Designing a minibinder against a winged helix-turn-helix regulator

The target is a winged helix-turn-helix transcriptional regulator from Gammaproteobacteria.

Target sequence: MKDIVFRNDKPENHSGYLLWQITNMRQKLLNNALKKIELTYPQFIIISGIQWLNTNTELVNQVKLIHFTKMDKSVVSSVLKSLEKRGLVIRQVDPLDTRAKTLQLSAEGLSQMKNALAIVKGIDDVFFDESKFDIQQFNSTIIELIKENSD

Starting binder: HHDDDDDDDAADDELEEEIDAEIEAKLDAFERKLEANRGRLSPSIRRMLESALRKGRALLAARKANRGTDNDFDDYELFNLLQFFSFFSYFFFN

Folding the sequences together gives this model.
């Protein structure tokens, strides 16, 4: 009766499951809050990724965006199409490679990103409330895990 | 409705077909992993994964049905399901 998921143990004793649970809970809270400004969580991630990359690199394309966000390629493609249709993202032909397209936020897209950042900060201040939880220890442990698994 | 980019409909259809094919391939790949591991999963976990696959197939069908129209497709649900399949495969089928 042993299975590969919980090995006859309770789910709450498995750190991978706990990480997935807490990540999913936060993403759902953020998605629900962002709906008030007509955004979804993946739309916020893409808008923020485009702006960060535009500020920190010379050229932003979809490949760089996928690598930066770690988001599924199919989701990125679908979200970008929707954001372009809504006028929040502008896609232009790369003058140096006419087969590639560059990405940037419109003025409205930038305004929406700033509104979204305020919402996300408000949620995260509560979700990661340092007066209730030892967030510094949480961060330290996560940083150590990242270091141990980085090649 | 957004403004007039109607000249791009053929290119949009080809992009949408490519996206849908990639989503379907991911669902198919996860289904194969589920079948390969069926005997190593509890019945409740198998039912959960099968339900998630049915939901993914339904979302893909809804996406195809809304192609070429103003759609109200909820990209969060697709994001959440594909993230779940990737997480589950990485941690438990790998």
């Amino acid at each position: 009766m042993k299975d590969i998921v919980f090995r006859n143990d309770k789910p709450e004793n498995h750190s991978g499951y706990l990480l997935w649970q807490i990540t999913n809970m936060r993403q759902k809270l953020l998605n629900n809050a962002l709906k008030k400004i007509e955004l979804t969580y993946p739309q916020f991630i893409i808008i923020s990724g485009i702006q960060w990359l535009n500020t920190n690199t010379e050229l932003v394309n979809q490949v760089k965006l996928i690598h930066f966000t770690k988001m599924d390629k199919s989701v990125v493609s679908s979200v970008l199409k929707s954001l372009e249709k809504r006028g929040l993202v502008i896609r232009q032909v790369d003058p140096l490679d006419t087969r590639a397209k560059t990405l940037q936020l419109s003025a409205e897209g930038l305004s929406q990103m700033k509104n979204a950042l305020a919402i996300v900060k408000g949620i995260d201040d509560v979700f990661f409330d340092e007066s209730k939880f030892d967030i510094q220890q949480f961060n330290s442990t996560i940083i150590e895990l990242i270091k141990e698994n980085s090649d | 409705h957004h403004d007039d980019d109607d000249d791009d409909d053929a290119a949009d259809d080809e992009l949408e077909e490519e996206i849908d094919a990639e989503i379907e391939a991911k669902l198919d790949a996860f289904e194969r992993k589920l079948e390969a591991n069926r005997g190593r999963l509890s019945p409740s976990i198998r039912r959960m994964l099968e339900s998630a696959l049915r939901k993914g197939r339904a979302l893909l069908a809804a996406r195809k049905a809304n192609r070429g129209t103003d759609n109200d497709f909820d990209d969060y649900e697709l994001f959440n399901l594909l993230q779940f399949f990737s997480f589950f495969s990485y941690f438990f089928f790998n």

All structures and effects on binding described here come from computer prediction, not from laboratory measurement.

1. What happens when the binder's glutamate 16 is changed to aspartate? Prediction: the variant ranks about level with the starting design. Both side chains reach from the first helix to form a salt bridge with target Lys81, so the shorter acid seems sufficient. The starting design stays.

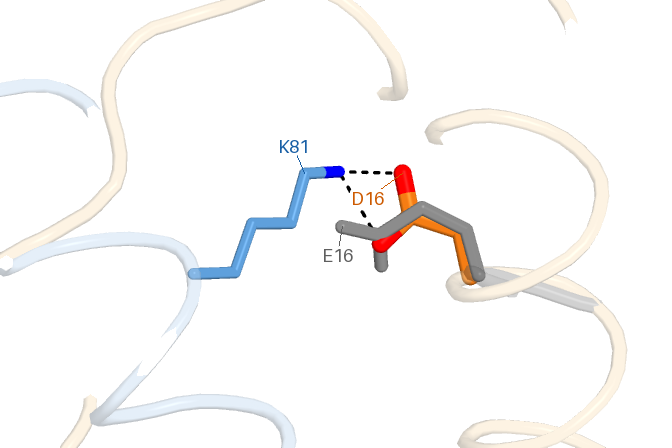
Glutamate 16 to aspartate beside target Lys81, with the old side chain gray, the new one orange and target residues blue. Each close-up shows one of several predicted models, with close polar atoms joined by dashes; only those that persist from model to model count as bonds in the text.

2. What about glutamate 16 to aspartate together with phenylalanine 73 to glutamine and phenylalanine 91 to glutamate? Prediction: affinity decreases. Asp16 keeps its salt bridge, and on the third helix Gln73 gains a hydrogen bond to target Asn31, while Glu91 finds no steady partner. Elsewhere, binder Arg40 and Leu41 lose their packing against target Ile4. The cost cannot be assigned to one mutation.

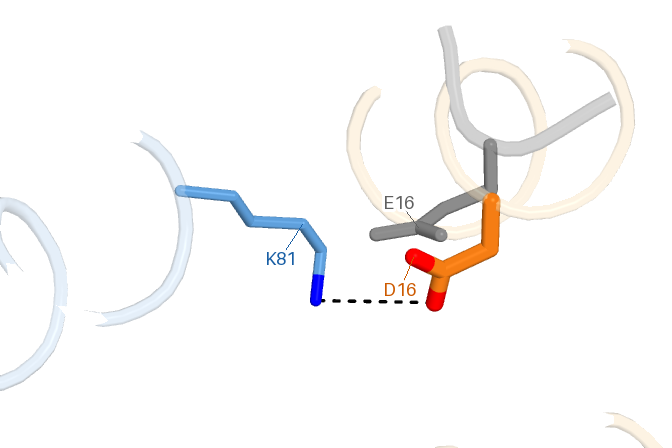
Glutamate 16 to aspartate, with target Lys81.

3. How does the binder respond to arginine 63 to lysine, aspartate 75 to glutamate and phenylalanine 93 to serine? Prediction: it ranks far lower. The original residues hydrogen-bond to target Ser78 (Arg63), hydrogen-bond to target Thr40 and Gln43 (Asp75), and rest against target Ile4 (Phe93). The variant has no reliable placement on the target, so its contacts cannot reveal which change matters.

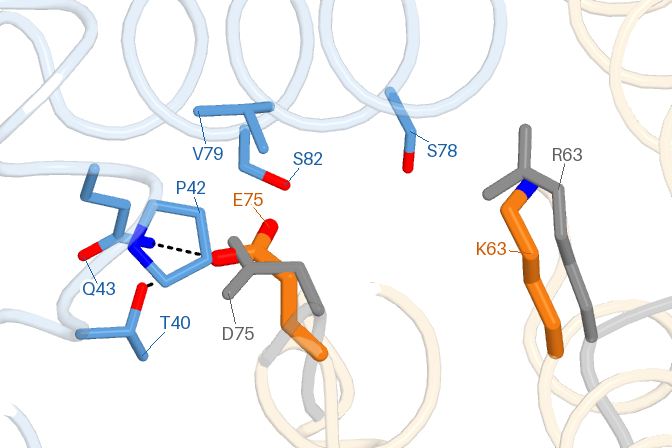
Aspartate 75 to glutamate and arginine 63 to lysine, with target Thr40, Gln43 and Ser78 among the residues drawn.

4. What does leucine 78 to phenylalanine do on the binder's third helix? Prediction: the mutation is expected to reduce affinity. Leucine only grazes target Val75, whereas the ring lies against both Ser74 and Val75. However, binder Lys26 loses its hydrogen bond to target Ser74, and contacts with target Ile4 weaken. The added bulk may disturb the fit around it.

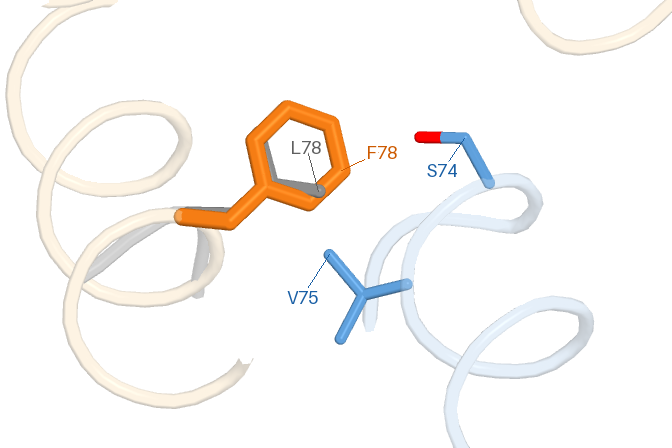
Leucine 78 to phenylalanine, with target Ser74 and Val75.

5. Next door, what is the effect of phenylalanine 79 to tyrosine? Prediction: the variant comes out behind. Either ring nestles among target Gln27, Tyr41, Pro42, Met71 and Val75, and tyrosine adds a hydrogen bond to Gln27. Binder Arg40 and Leu41, though, let go of target Ile4. Perhaps this largely nonpolar site cannot fit the hydroxyl without straining the complex.

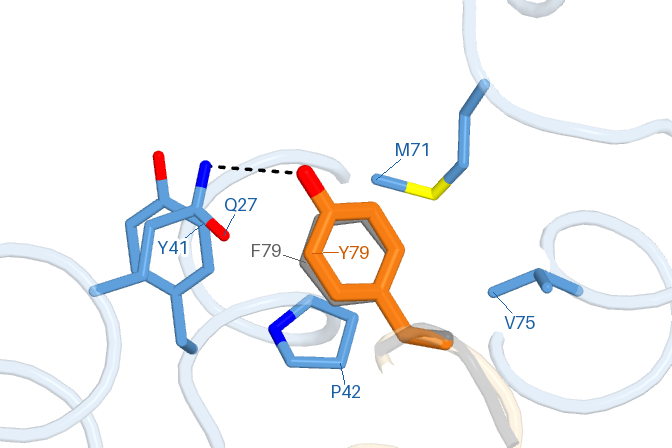
Phenylalanine 79 to tyrosine among target Gln27, Tyr41, Pro42, Met71 and Val75.

6. How does threonine 69 to glycine fare, in the loop before the binder's third helix? Prediction: the ranking hardly moves. Both residues merely brush target Lys85. New hydrogen bonds link the binder's Gly68 backbone to target Lys85 and binder Asp72 to target Gln43, without a clear benefit. The starting design remains the best design so far.

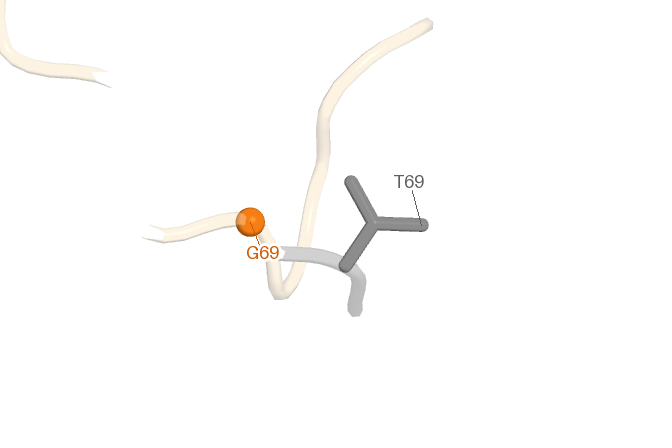
Threonine 69 to glycine, with the old binder overlaid on the new pose and no target residue near enough to draw.

7. What comes of combining glutamate 16 to aspartate, glutamate 22 to methionine and leucine 82 to phenylalanine? Prediction: affinity increases. On the first helix, Met22 trades a salt bridge to target Lys73 and a hydrogen bond to target Ser74 for packing against both. On the third, Phe82 keeps leucine's contact with target Asp72 and also reaches Val75. Asp16 was neutral alone, so broader nonpolar contact is a plausible cause, though neither of the other mutations is isolated. All three carry forward in the new best design so far.

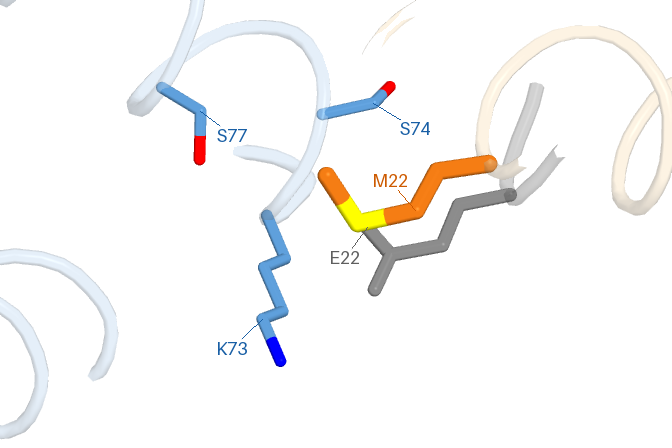
Glutamate 22 to methionine, with target Lys73, Ser74 and Ser77.

8. On this background, what does phenylalanine 79 to histidine do? Prediction: affinity is essentially unchanged. The smaller ring still touches target Pro42 and Met71 but loses Gln27, Tyr41 and Val75, while binder Phe92 picks up target Val5. The site seems to accept a smaller ring more readily than an extended one. Phe79 stays.

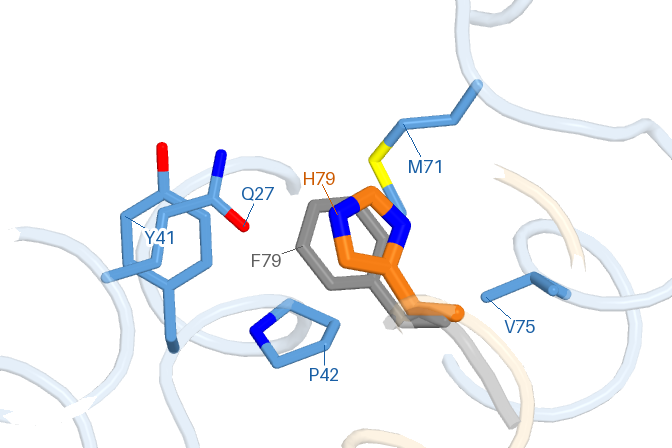
Phenylalanine 79 to histidine, with target Gln27, Tyr41, Pro42, Met71 and Val75.

9. What follows from aspartate 12 to glutamate, isoleucine 19 to threonine and phenylalanine 82 to glutamate? Prediction: the variant falls far behind. Binder Glu12 pairs with target Lys85 instead of touching Lys81, and Thr19 swaps packing on target Ser77 and Ser78 for a hydrogen bond to Ser77 and contact with Ser74. Glu82 puts a negative charge beside target Asp72, and the binder shifts. Repulsion is a likely contributor, although the mutations are not separated.

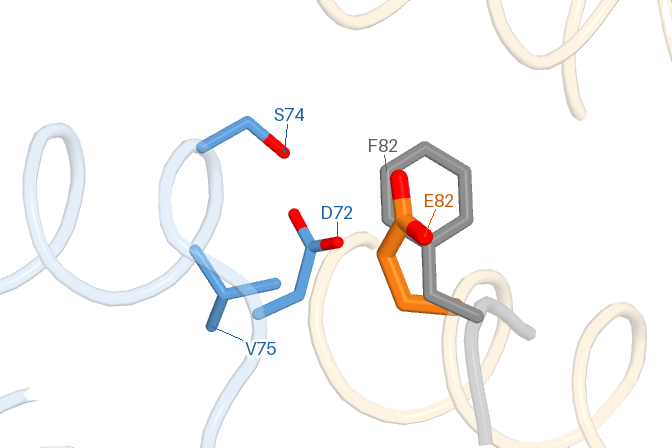
Phenylalanine 82 to glutamate, with target Asp72, Ser74 and Val75.

10. What if the binder's aspartate 75 goes to isoleucine? Prediction: it ranks worse. Aspartate hydrogen-bonds to target Thr40 and Gln43 while leaning on Val79. Isoleucine packs against target Pro42 and Val79, but its side chain cannot hydrogen-bond. That suggests this position needs a polar group.

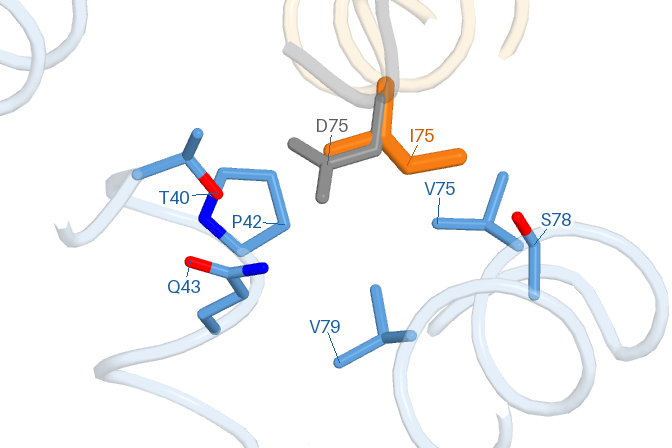
Aspartate 75 to isoleucine, with target Thr40, Pro42, Gln43 and Val79 among the residues drawn.

11. Further along the third helix, how does phenylalanine 84 to arginine compare? Prediction: it ranks about the same. The ring's contact with target Trp20 disappears, and arginine settles on nothing. Binder Phe91 gains contact with target Phe6 and Tyr17, which may compensate. The mutation is not kept.

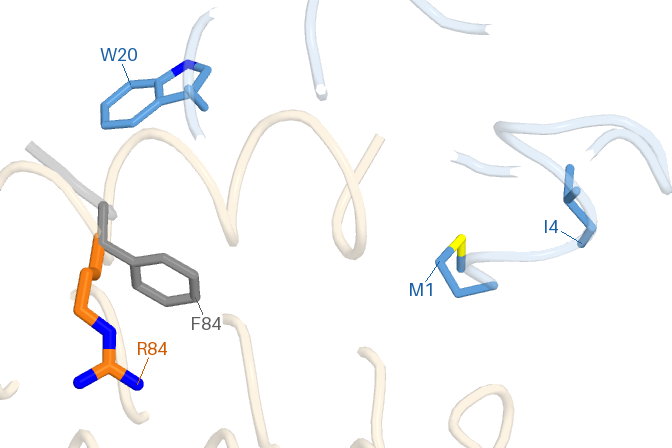
Phenylalanine 84 to arginine, with target Met1, Ile4 and Trp20.

12. What is the result of arginine 40 to glutamine, aspartate 70 to arginine and glutamine 83 to arginine? Prediction: the set is expected to reduce affinity. Binder Arg83 retains contact with target Trp20 and adds hydrogen bonds to Asn24 and Gln27. Gln40 just skims target Arg7, and Arg70 loses aspartate's faint contact with target Lys85. These contacts do not explain the decline.

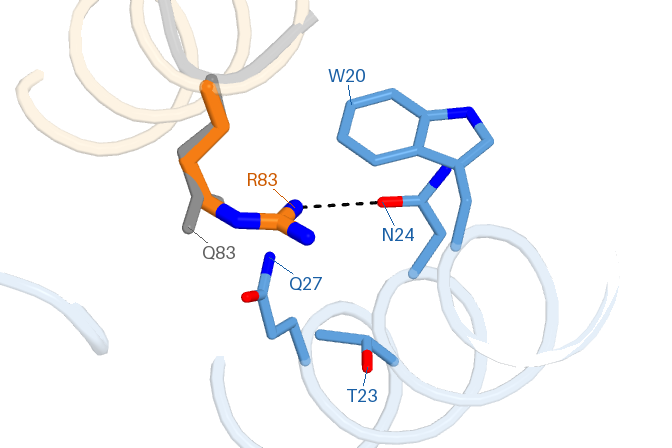
Glutamine 83 to arginine, with target Trp20, Thr23, Asn24 and Gln27.

13. Does the binder's aspartate 72 to asparagine make a difference? Prediction: no appreciable one. Near the start of the third helix, the aspartate only grazes target Ser82, and asparagine has no lasting contact. The charge seems to matter little in this design, and Asp72 stays.

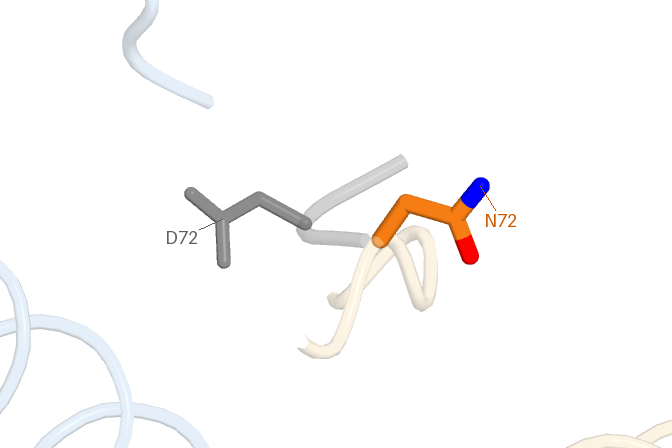
Aspartate 72 to asparagine, with the old binder overlaid on the new pose and no target residue near enough to draw.

14. Near the binder's C-terminus, what does phenylalanine 91 to asparagine do? Prediction: affinity holds steady. Contact with target Gly16 is lost, while far away binder Asp12 gains a salt bridge to target Lys81. The ring appears dispensable, but the mutation offers no gain and is dropped.

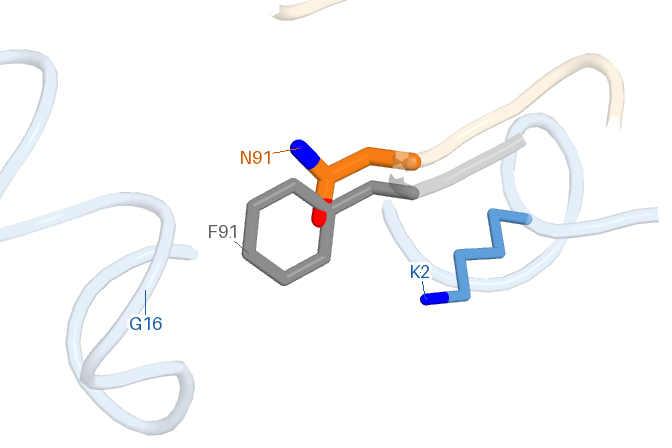
Phenylalanine 91 to asparagine, with target Lys2 and Gly16.

15. And phenylalanine 92 to tyrosine? Prediction: the variant ties with the best design so far. The binder's phenylalanine scarcely reaches target Phe6, whereas tyrosine hydrogen-bonds to the backbone of target Ile4 and Val5 and lies against those residues and Arg7. This terminal stretch of the target may be too flexible to reward extra contacts. Phe92 is retained.

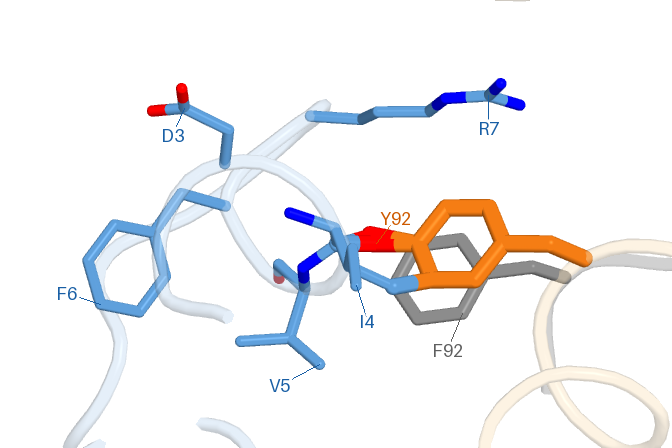
Phenylalanine 92 to tyrosine, with target Asp3, Ile4, Val5, Phe6 and Arg7.

16. What does phenylalanine 73 to glutamine do on its own? Prediction: the mutation is expected to enhance affinity. A ring with no steady partner becomes an amide that hydrogen-bonds to target Asn31, a natural polar pairing. Binder Asp75 also moves its hydrogen bonding from target Thr40 and Gln43 to Ser78. Variant 2 contained this mutation too, so its loss may reflect Glu91 or the different background. Gln73 joins the best design so far.

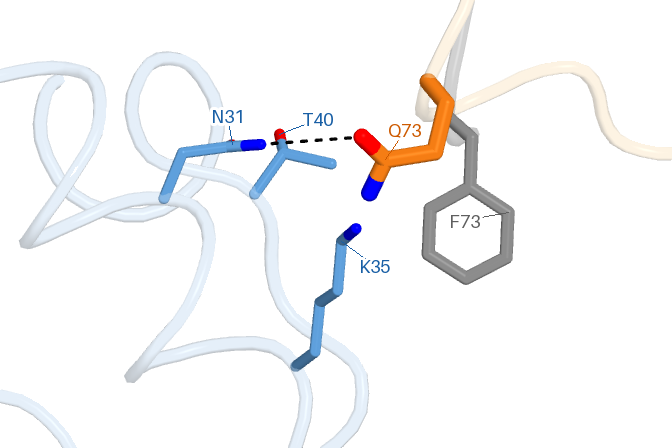
Phenylalanine 73 to glutamine, with target Asn31, Lys35 and Thr40.

17. How do tyrosine 76 to phenylalanine, phenylalanine 79 to histidine and tyrosine 90 to asparagine work together? Prediction: affinity decreases sharply. The binder repositions, with Phe76 leaving target Asn31 and taking over the site Phe79 occupied, and His79 displaced toward target Asp72. Binder Asp16 loses its salt bridge to target Lys81. Position 90 has no steady contact either way, so suspicion falls on the two central rings.

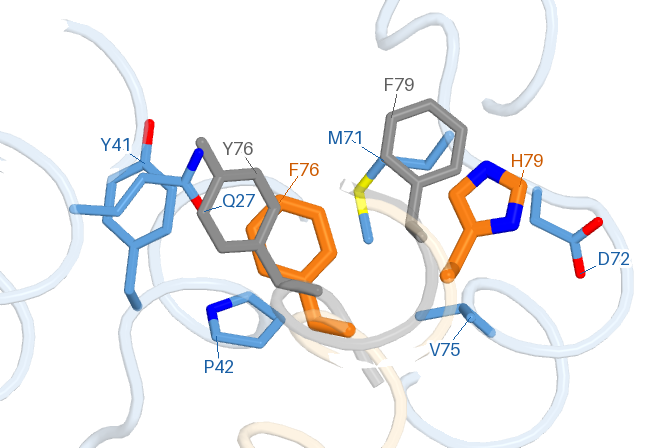
Tyrosine 76 to phenylalanine and phenylalanine 79 to histidine, with the old binder overlaid on the new pose and target Tyr41, Pro42, Met71 and Asp72 among those drawn.

18. What about tyrosine 76 to phenylalanine and phenylalanine 79 to histidine with alanine 52 to histidine? Prediction: this variant also ranks much lower. Position 52, on the second helix, has no steady contact before or after. Phe76 adds contact with target Gln27 and Lys28, His79 holds only Pro42 and Met71, and the binder shifts, losing Gln83's contact with target Trp20. Since His79 alone was tolerated earlier, losing Tyr76's hydroxyl, or altering both rings at once, may be responsible.

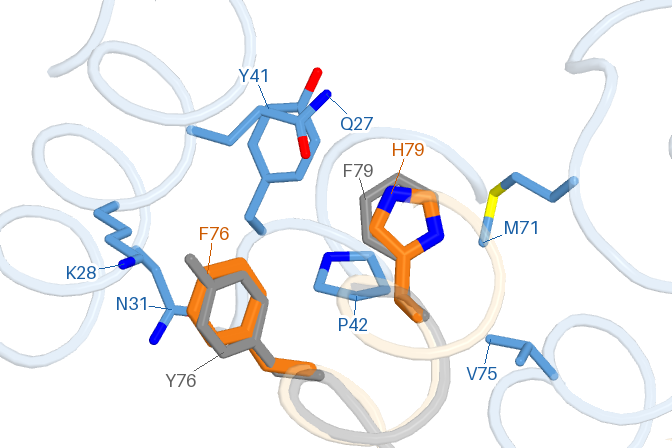
Tyrosine 76 to phenylalanine and phenylalanine 79 to histidine, with target Gln27, Lys28, Asn31, Pro42 and Met71 among those drawn.

The best design overall is variant 16, which carries Asp16, Met22, Gln73 and Phe82. It ranks far higher than the starting design, with a confidently predicted interface.

Final binder: HHDDDDDDDAADDELDEEIDAMIEAKLDAFERKLEANRGRLSPSIRRMLESALRKGRALLAARKANRGTDNDQDDYELFNLFQFFSFFSYFFFN

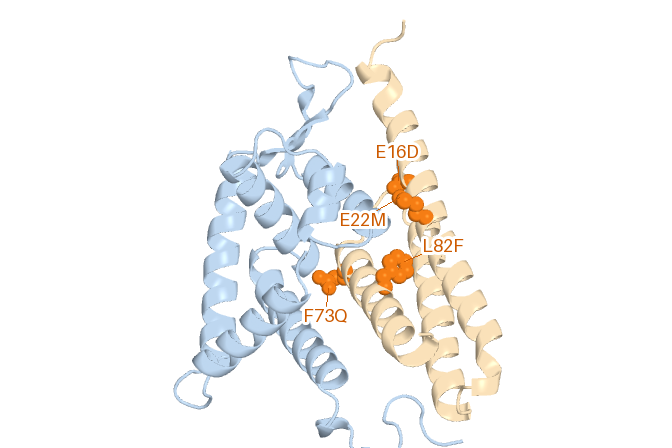
The final complex, with the target pale blue, the binder pale orange and side chains that differ from the start as orange spheres.

So what does this target want? The predictions favor a third helix with Tyr76 and Phe79 set against the surface around target Tyr41 and Pro42. Beside them, they favor polar residues: glutamine at binder position 73 for target Asn31, and aspartate at 75, which finally pairs with target Ser78, as does binder Arg63. The top-ranked design also has an acid at 16 for target Lys81 and nonpolar side chains at 19, 22 and 82, covering the target from Asp72 to Ser78. Binder positions 84, 91 and 92 appear more forgiving.

The predictions argue against extra bulk at binder position 78, tyrosine at 79 and isoleucine at 75. Less certainly, because other mutations came along, they also disfavor an acid at 82 facing target Asp72 and replacing the rings at 76 and 79 together.